A leucine in a short helix marks out this site on the target, a HAD family hydrolase from Bifidobacterium. Side chains from two helices of an 88-residue minibinder converge on it, with charged residues nearby.

Target sequence: MRVFDFDGTIYKGESLFDLYLFSVRYEPRVLKYIAPVAQCGIRYKTGHAELQTMERKLGRVIHRYLQDIDASKRVARLCGSNPSPTVPSKRGGDPVAASHAGLNALSEAFWNRKFHKIKAWYQPQPDDVIVTASFDLTVGEACRRLGIRHLIASTIDPETLEISHLNFRTNKAKRFREIYGPDAVIDEFYTDSYHDQSMIDLARTAYLVKGNRLIRIK

Starting binder: MRRRRDRRRRRRRRDLSRLPSFFSRFESGDPSLKDLFDFFDNMTRFLKSYLKDYEERLESGDSDLSDLFRELEKLLRYFRKFWRYLRQ

Predicted structure:
């Protein structure tokens, strides 16, 4: 079993941040979230906020951002002009649940432009597993284009747009074991960061990804 | 209404003109706490003014927003550079 982180490993950069900047061109009103994000970042970098406090505040900002994008007529009009009829949409039987279609259309439009940021070293196999702190809304479309069936990501409740699971740091290994069992072993794990040490510990072999270069670290 | 938009635009241009100086301090890798909050305040002033003009043009039915999107592209280049600094 091959297991991969996404941002910085397979994708050049940070996909959620890139999606945000992409979305601003369609819905400038979400610019209002720059200030709270920047403030959280400054406080964290200068040692005035703990990591968990920063994550909770960013989680609330992300929730509000998703609500604003979901409600945006500009996003629905400008991104919805190229719908993908093959993308399944989970609907809770409520006509308002179709608002998720705008978020899906934005994600498709984003990957239409940014799929070239998938790193050249990565050669996808169908049974590859992606384990990421990024969200299923963003990374799920990339997985579909890559032919990857197995994604363990941060998740958003499709009805409330609240974060239902944050797949950050040690939660990656906990969630992986919940899905594959307590005795699950990873043959090869790929990451760009030692922040994933709990996943590295599960692997027989591990690689640190620097740009397009792979460095065996275990 | 045009005079107020022109005055807000001129203020935003001044705010944008200060960003290279803030960014050069970030590139040296040793900005003070004051430098970081001055950059944050400058960005916040720009964004509040920008969004006010955006909302007024939407309410008036103005279909030509090209000047606002040109301003936005300039700001986003600096915001991406600032984000890279925070990630280091």
């Amino acid at each position: 079993m091959r297991v991969f982180d996404f941002d910085g490993t397979i994708y050049k950069g940070e996909s959620l941040f890139d999606l945000y900047l992409f979305s601003v061109r369609y819905e400038p009103r979400v610019l209002k979230y720059i200030a709270p994000v920047a403030q959280c970042g400054i406080r964290y970098k200068t040692g005035h906020a703990e990591l968990q406090t920063m994550e909770r505040k960013l989680g609330r900002v992300i929730h509000r951002y998703l609500q604003d994008i979901d409600a945006s007529k500009r996003v629905a009009r400008l991104c919805g002009s190229n719908p993908s009829p093959t993308v399944p949409s989970k609907r809770g039987g409520d006509p308002v649940a179709a608002s998720h279609a705008g978020l899906n259309a934005l994600s498709e439009a984003f990957w239409n432009r940014k799929f070239h940021k998938i790193k050249a070293w990565y050669q996808p196999q169908p049974d590859d597993v992606i384990v990421t702190a990024s969200f299923d809304l963003t990374v799920g479309e990339a997985c579909r284009r890559l032919g990857i069936r197995h994604l363990i990501a941060s998740t958003i409740d499709p009805e409330t747009l609240e974060i239902s699971h944050l797949n950050f740091r040690t939660n990656k290994a906990k969630r992986f074991r919940e899905i594959y069992g307590p005795d699950a072993v990873i043959d090869e794990f790929y990451t760009d960061s030692y922040h994933d040490q709990s996943m590295i510990d599960l692997a027989r072999t591990a690689y640190l990804v620097k740009g397009n270069r792979l460095i065996r670290i275990k | 209404m045009r005079r107020r938009r022109d005055r807000r635009r001129r203020r935003r241009r001044r705010d944008l003109s200060r960003l290279p100086s803030f960014f050069s301090r970030f590139e040296s890798g040793d900005p003070s706490l004051k430098d970081l909050f001055d950059f944050f305040d400058n960005m916040t002033r720009f964004l509040k003014s920008y969004l006010k003009d955006y909302e007024e043009r939407l309410e008036s039915g103005d279909s030509d927003l090209s000047d606002l999107f040109r301003e936005l592209e300039k700001l986003l280049r600096y915001f991406r550079k600032f984000w890279r600094y925070l990630r280091q």

The leucine is target L31. Binder helix 2 runs past it along a stretch of the target from P28 to T46, while helix 3 reaches target F17, L21, I34 and I42 and forms salt bridges with E14, D18 and R25. Every change below is made in the binder, on the best design so far, called the running best. All structures and effects on binding come from computer prediction, not from laboratory measurement.

## Round 1: F82I and L86Q

Predicted binding with F82I and L86Q worsens sharply. Binder F82 originally lies against target A38 and I42, and L86 against target G41, I42 and K45. The variant has no reliable placement, so its contacts cannot be read. A smaller side chain and a polar one plausibly weaken this hydrophobic patch, but their effects cannot be separated. The starting design stays.

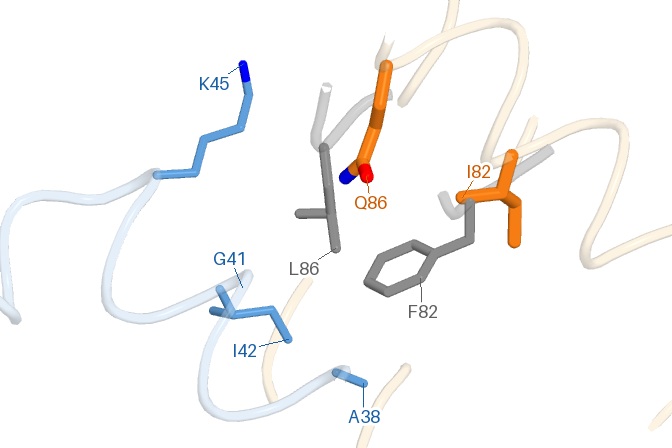
F82I and L86Q laid onto the earlier pose near target A38, G41, I42 and K45, with old side chains gray, new ones orange and target residues blue. Each close-up shows one of several predicted models, with close polar atoms joined by dashes; the description keeps to bonds found in a majority of the models.

## Round 2: L47F and L51A

Basically, L47F with L51A pushes predicted binding far downward. Both binder leucines touch target L31, with L47 also reaching I34 and L51 reaching K32. Again no dependable pose emerges. The ring may crowd the surface or the alanine may leave a gap; neither change is kept.

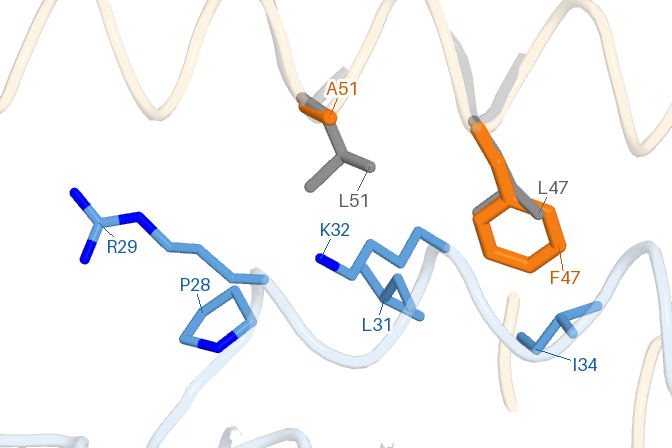
L47F and L51A laid onto the earlier pose near target L31, K32 and I34.

## Round 3: F82V and R87T

Set against the running best, F82V with R87T is predicted to underperform. Valine loses binder F82's hold on target A38 and I42. Threonine gives up R87's salt bridge to target E14 and only grazes target Y44. The shorter side chains seem unable to reach their old partners, and the pair is dropped.

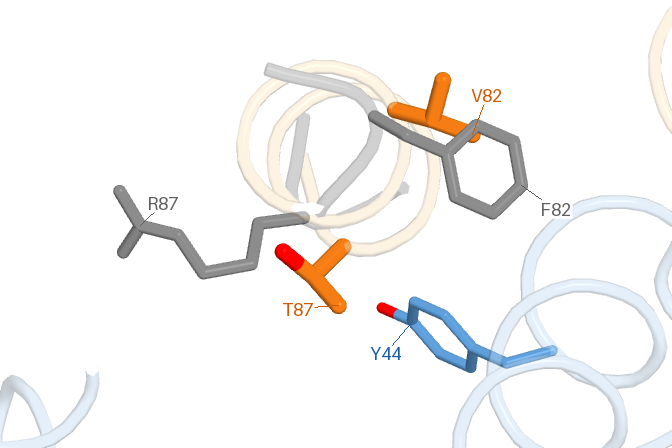
F82V and R87T near target Y44, with the old binder laid onto the new pose.

## Round 4: R87F

Predicted binding with R87F holds about level. The ring rests on target G41 instead of pairing with E14, and binder Q88 loses its backbone hydrogen bond to target K45. Binder R80 and R84 now form salt bridges with target E14, which may compensate. R87 stays.

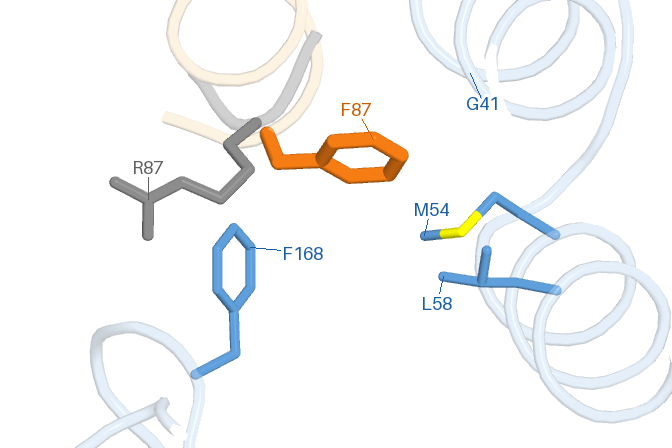
R87F with target G41, M54, L58 and F168, the old binder laid onto the new pose.

## Round 5: L58F

Basically, L58F sends computed binding steeply downward. Binder L58 only brushes target R29, and the phenylalanine only brushes target R74. Such marginal contacts do not explain so large a loss, and the leucine is retained.

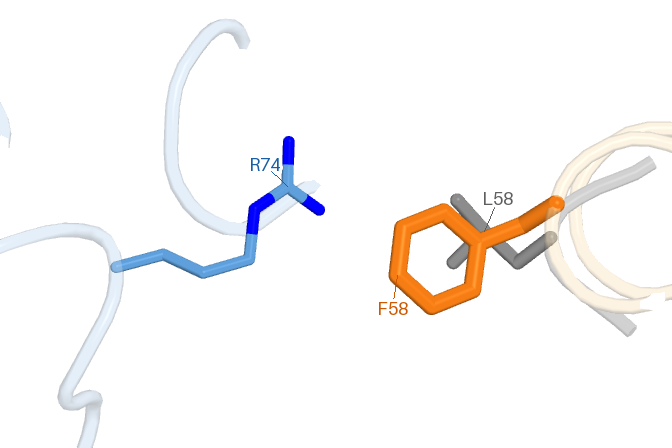
L58F near target R74, with the old binder laid onto the new pose.

## Round 6: L58F and F69K

Compared with the running best, L58F with F69K is predicted to fall far short. Binder F58 now leans on target R74, while K69 loses the phenylalanine's contact with target P28. Lysine seems a poor match for a spot lined with arginines, but L58F alone already does badly, so the lysine's share is unknown. Both are discarded.

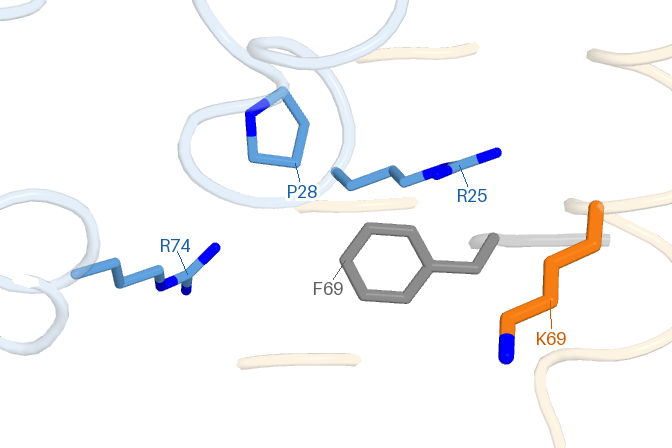
F69K beside target R25, P28 and R74.

## Round 7: F40Y and R70A

Predicted binding with F40Y and R70A improves. Tyrosine keeps binder F40's contacts with target A35, A38 and Q39, though not I42 in this model. Binder position 70 has no lasting target contact before or after. A hydroxyl may suit the polar Q39, and removing an arginine may help near a positively charged surface, but neither can take the credit alone. Both enter the running best.

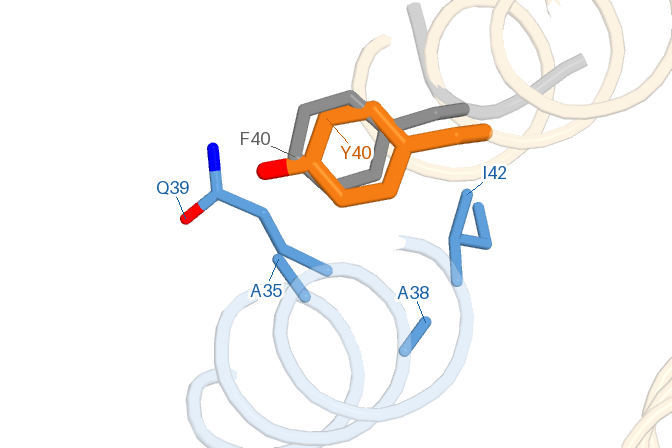
F40Y beside target A35, A38, Q39 and I42.

## Round 8: L47A and Q88E

Basically, L47A with Q88E moves predicted binding upward. Binder A47 still touches target L31 but no longer I34, and E88 only skims target K45, without Q88's backbone hydrogen bond. Binder M43 also leaves target I34, and Y85 loses a backbone hydrogen bond to target K45.

In exchange, binder L51, E73 and L75 gain packing against target R29, R25 and L31, respectively. Perhaps the small alanine lets the helices settle differently, or the added negative charge suits the target's lysine. The pair is carried forward together.

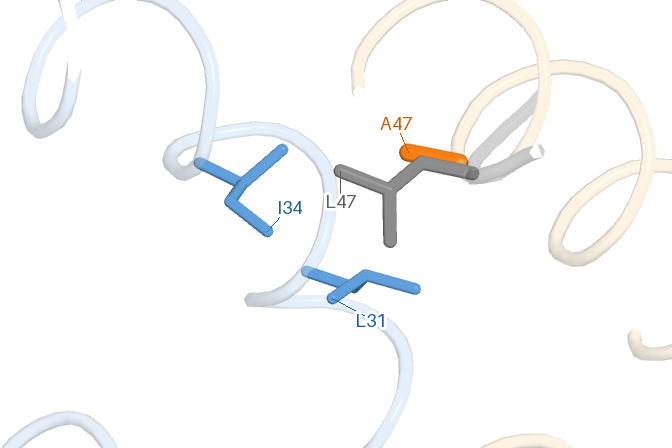
L47A beside target L31 and I34.

## Round 9: F26V

Against the running best, F26V is predicted to come out ahead. Neither side chain at this position in binder helix 1 makes lasting contact with the target. Yet binder Y40 gains a hydrogen bond to target Q39, and M43 returns to target I34. The effect is presumably indirect, perhaps through how the binder's helices fit together. V26 joins the running best.

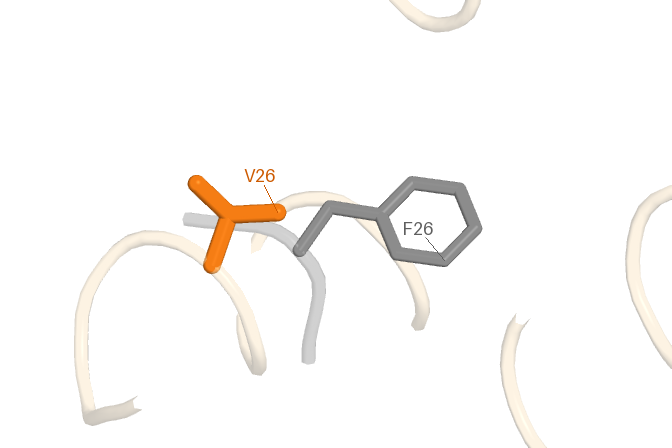
F26V, with no target residue close enough to be drawn.

## Round 10: R80Q

Predicted binding with R80Q is essentially unchanged. Binder R80 forms a salt bridge with target D18 but also sits near the positive target residues K114 and K117. Glutamine keeps the contact with target L21 and gives up both attraction and repulsion, which may roughly cancel. R80 remains.

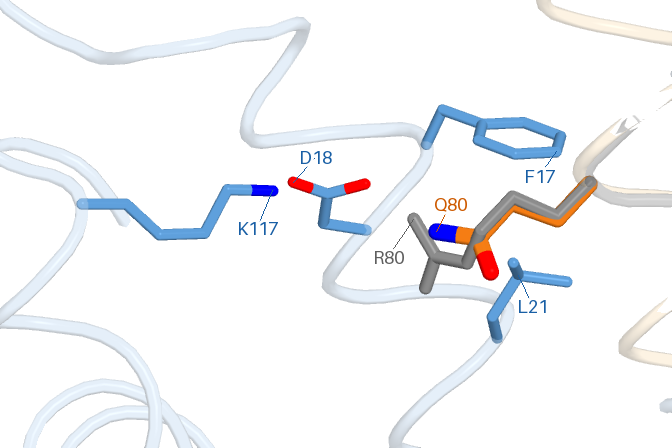
R80Q among target F17, D18, L21 and K117.

## Round 11: L51Q

Basically, L51Q leaves computed binding where it is. Binder L51 lies against target R29, L31 and K32. Glutamine keeps only the R29 packing but hydrogen-bonds to the backbone of target P28 and R29, apparently an even trade. The running best keeps its leucine.

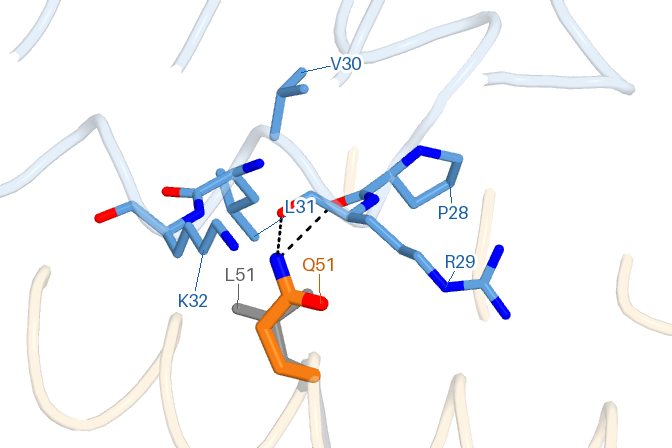
L51Q beside target P28, R29, L31 and K32.

## Round 12: L76E

Set beside the running best, L76E is predicted to do worse. Binder L76, by now resting on target V24 and R25, becomes a glutamate that touches target L21 and forms a salt bridge with R25. Binder E73 loses its own bridge to that arginine. The change seems merely to swap salt bridges while putting charge on a hydrophobic surface, and it is dropped.

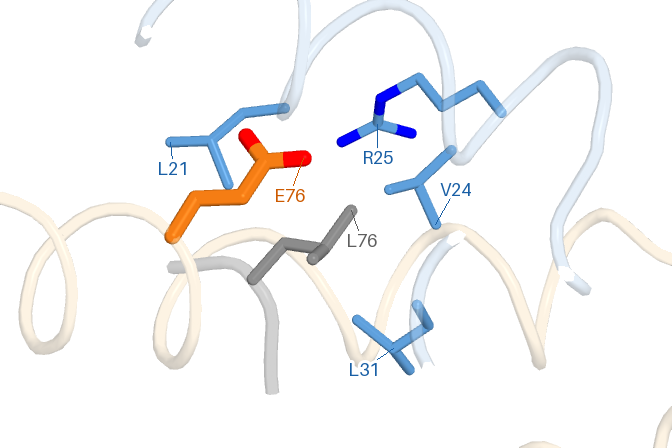
L76E among target L21, V24, R25 and L31.

## Round 13: F79D

Predicted binding with F79D worsens greatly. Binder F79 fills a hydrophobic hollow formed by target F17, L21, I34, V37 and A38. Aspartate reaches only I34, and binder W83 loses its hydrogen bond to target E14. A short, charged group probably leaves the hollow underfilled and is costly to remove from water. F79 stays.

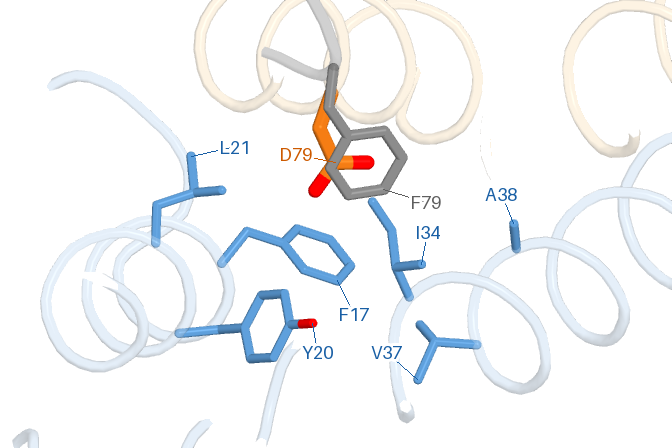
F79D among target F17, L21, I34, V37 and A38.

## Round 14: F69Y

Basically, F69Y moves predicted binding neither way. Binder position 69 exchanges packing on target P28 for a hydrogen bond to target R74. This edge of the site appears to accept either ring, and the running best is unchanged.

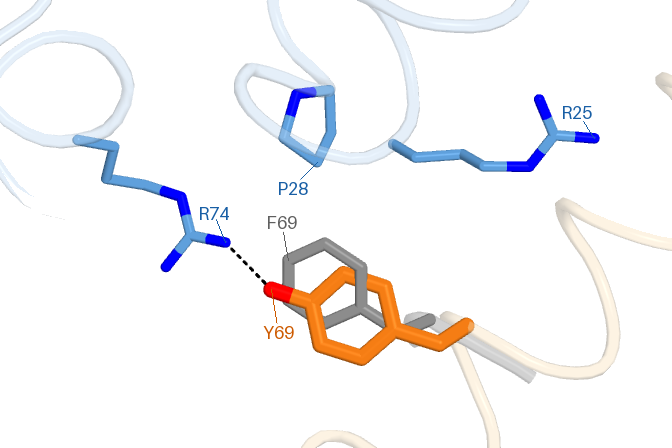
F69Y beside target R25, P28 and R74.

## Round 15: E55F and L76F

Against the running best, E55F with L76F is predicted to perform far worse. Binder F55 lies on target P28 and R29 but cannot keep the salt bridge to R29. Binder F76 shifts from target V24 and R25 to Y20, L21 and L31, and binder Y40 loses its hydrogen bond to target Q39. The larger rings may displace the binder, though the blame cannot be divided. Neither is kept.

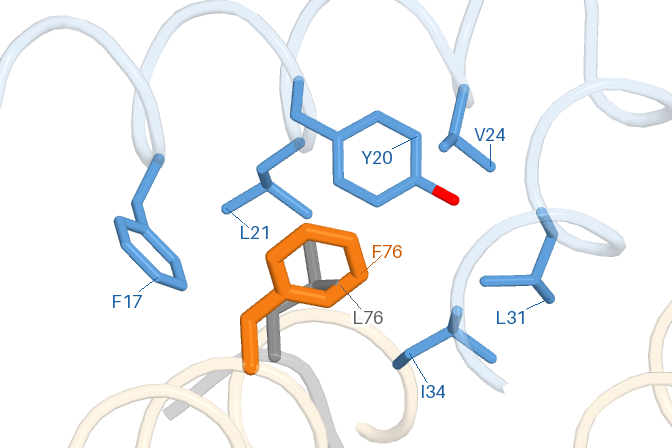
L76F near target Y20, L21, V24 and L31, with the old binder laid onto the new pose.

## Round 16: L75Y and F79Y

Predicted binding with L75Y and F79Y drops steeply. Binder position 75 loses target L31, and Y79 retains only target F17 and I34 from the hollow. Binder Y40's hydrogen bond to target Q39 also disappears. Extra bulk and hydroxyls may fit this hydrophobic centre poorly, but either change could be responsible. Both are set aside.

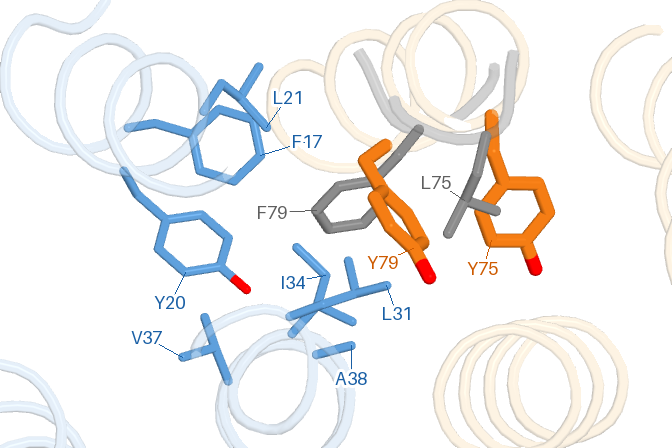
L75Y and F79Y among target F17, L21, L31, I34, V37 and A38.

## Round 17: L76M and E88Q

Basically, L76M with E88Q keeps predicted binding level. Methionine at binder position 76 holds target V24 but not R25, and binder L72 gains target P28. Binder E88, which in the running best now has a backbone hydrogen bond to target K45, loses that contact as glutamine. A flexible hydrophobic side chain seems an acceptable stand-in for L76, but the pair is not adopted.

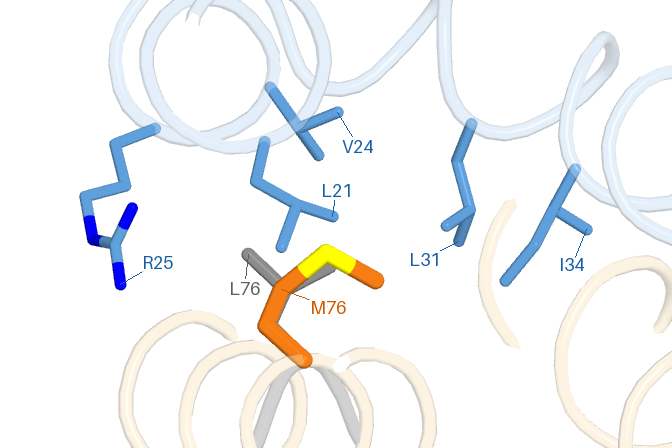
L76M among target L21, V24, R25 and L31.

## Round 18: L33Q and E55W

Compared with the running best, L33Q with E55W is predicted to trail far behind. Binder Q33 still touches target T46, as the leucine does. Binder W55 covers target P28 and R29 without the salt bridge, while L51 loses target R29 and K32, and Y40 loses its hydrogen bond to target Q39. The echo of round 15 casts suspicion on a large ring at position 55, although neither round isolates it. Both changes are dropped.

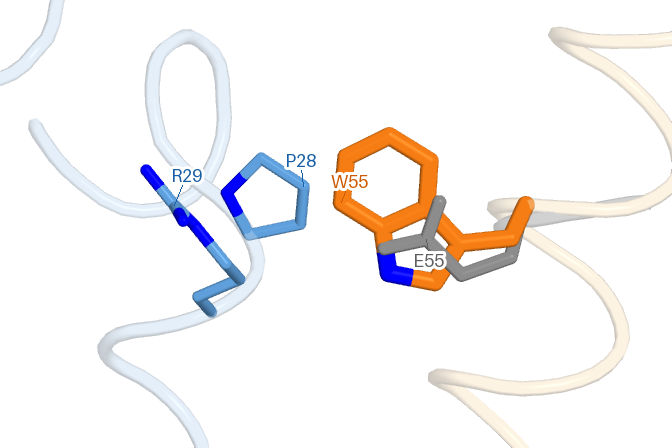
E55W beside target P28 and R29, with the old binder laid onto the new pose.

## The final design and its target

The overall best is the design from round 9, carrying F26V, F40Y, L47A, R70A and Q88E. It is predicted to bind far better than the start, with a confidently modelled interface.

Final binder: MRRRRDRRRRRRRRDLSRLPSFFSRVESGDPSLKDLFDFYDNMTRFAKSYLKDYEERLESGDSDLSDLFAELEKLLRYFRKFWRYLRE

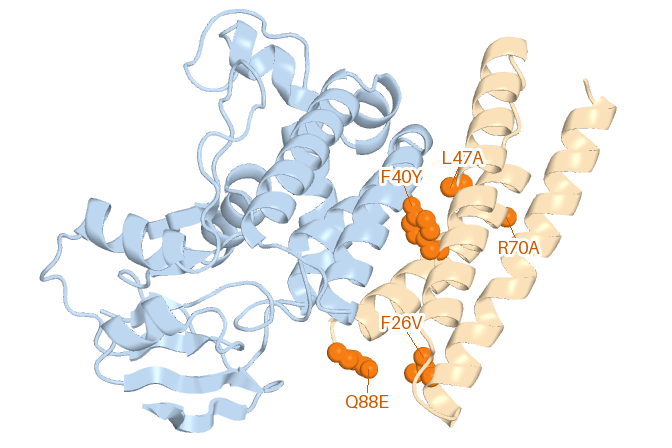
The whole final complex, with the target pale blue, the binder pale orange and side chains that differ from the start as orange spheres.

The predictions favor a hydrophobic centre: phenylalanine at binder position 79 for the hollow between target F17 and I34, leucine at 75 against target L31, and leucine or perhaps methionine at 76 against target V24. They also favor retaining binder F82 and L86 over target I42, although these are changed only in pairs. On helix 2, the best design places tyrosine at 40 beside target Q39 and a small alanine at 47 against target L31.

Around the rim, the predictions favor keeping binder E55 and E73 opposite target R29 and R25. Binder positions 51, 69, 80 and 87 are more forgiving, apparently because one interaction can offset another. Positions away from the target matter too, as binder V26 shows. The changes to avoid are negative charge at binder 76 or 79, phenylalanine at 58 and, less certainly, large rings at 55, tyrosines at 75 and 79 together, and smaller side chains at 82.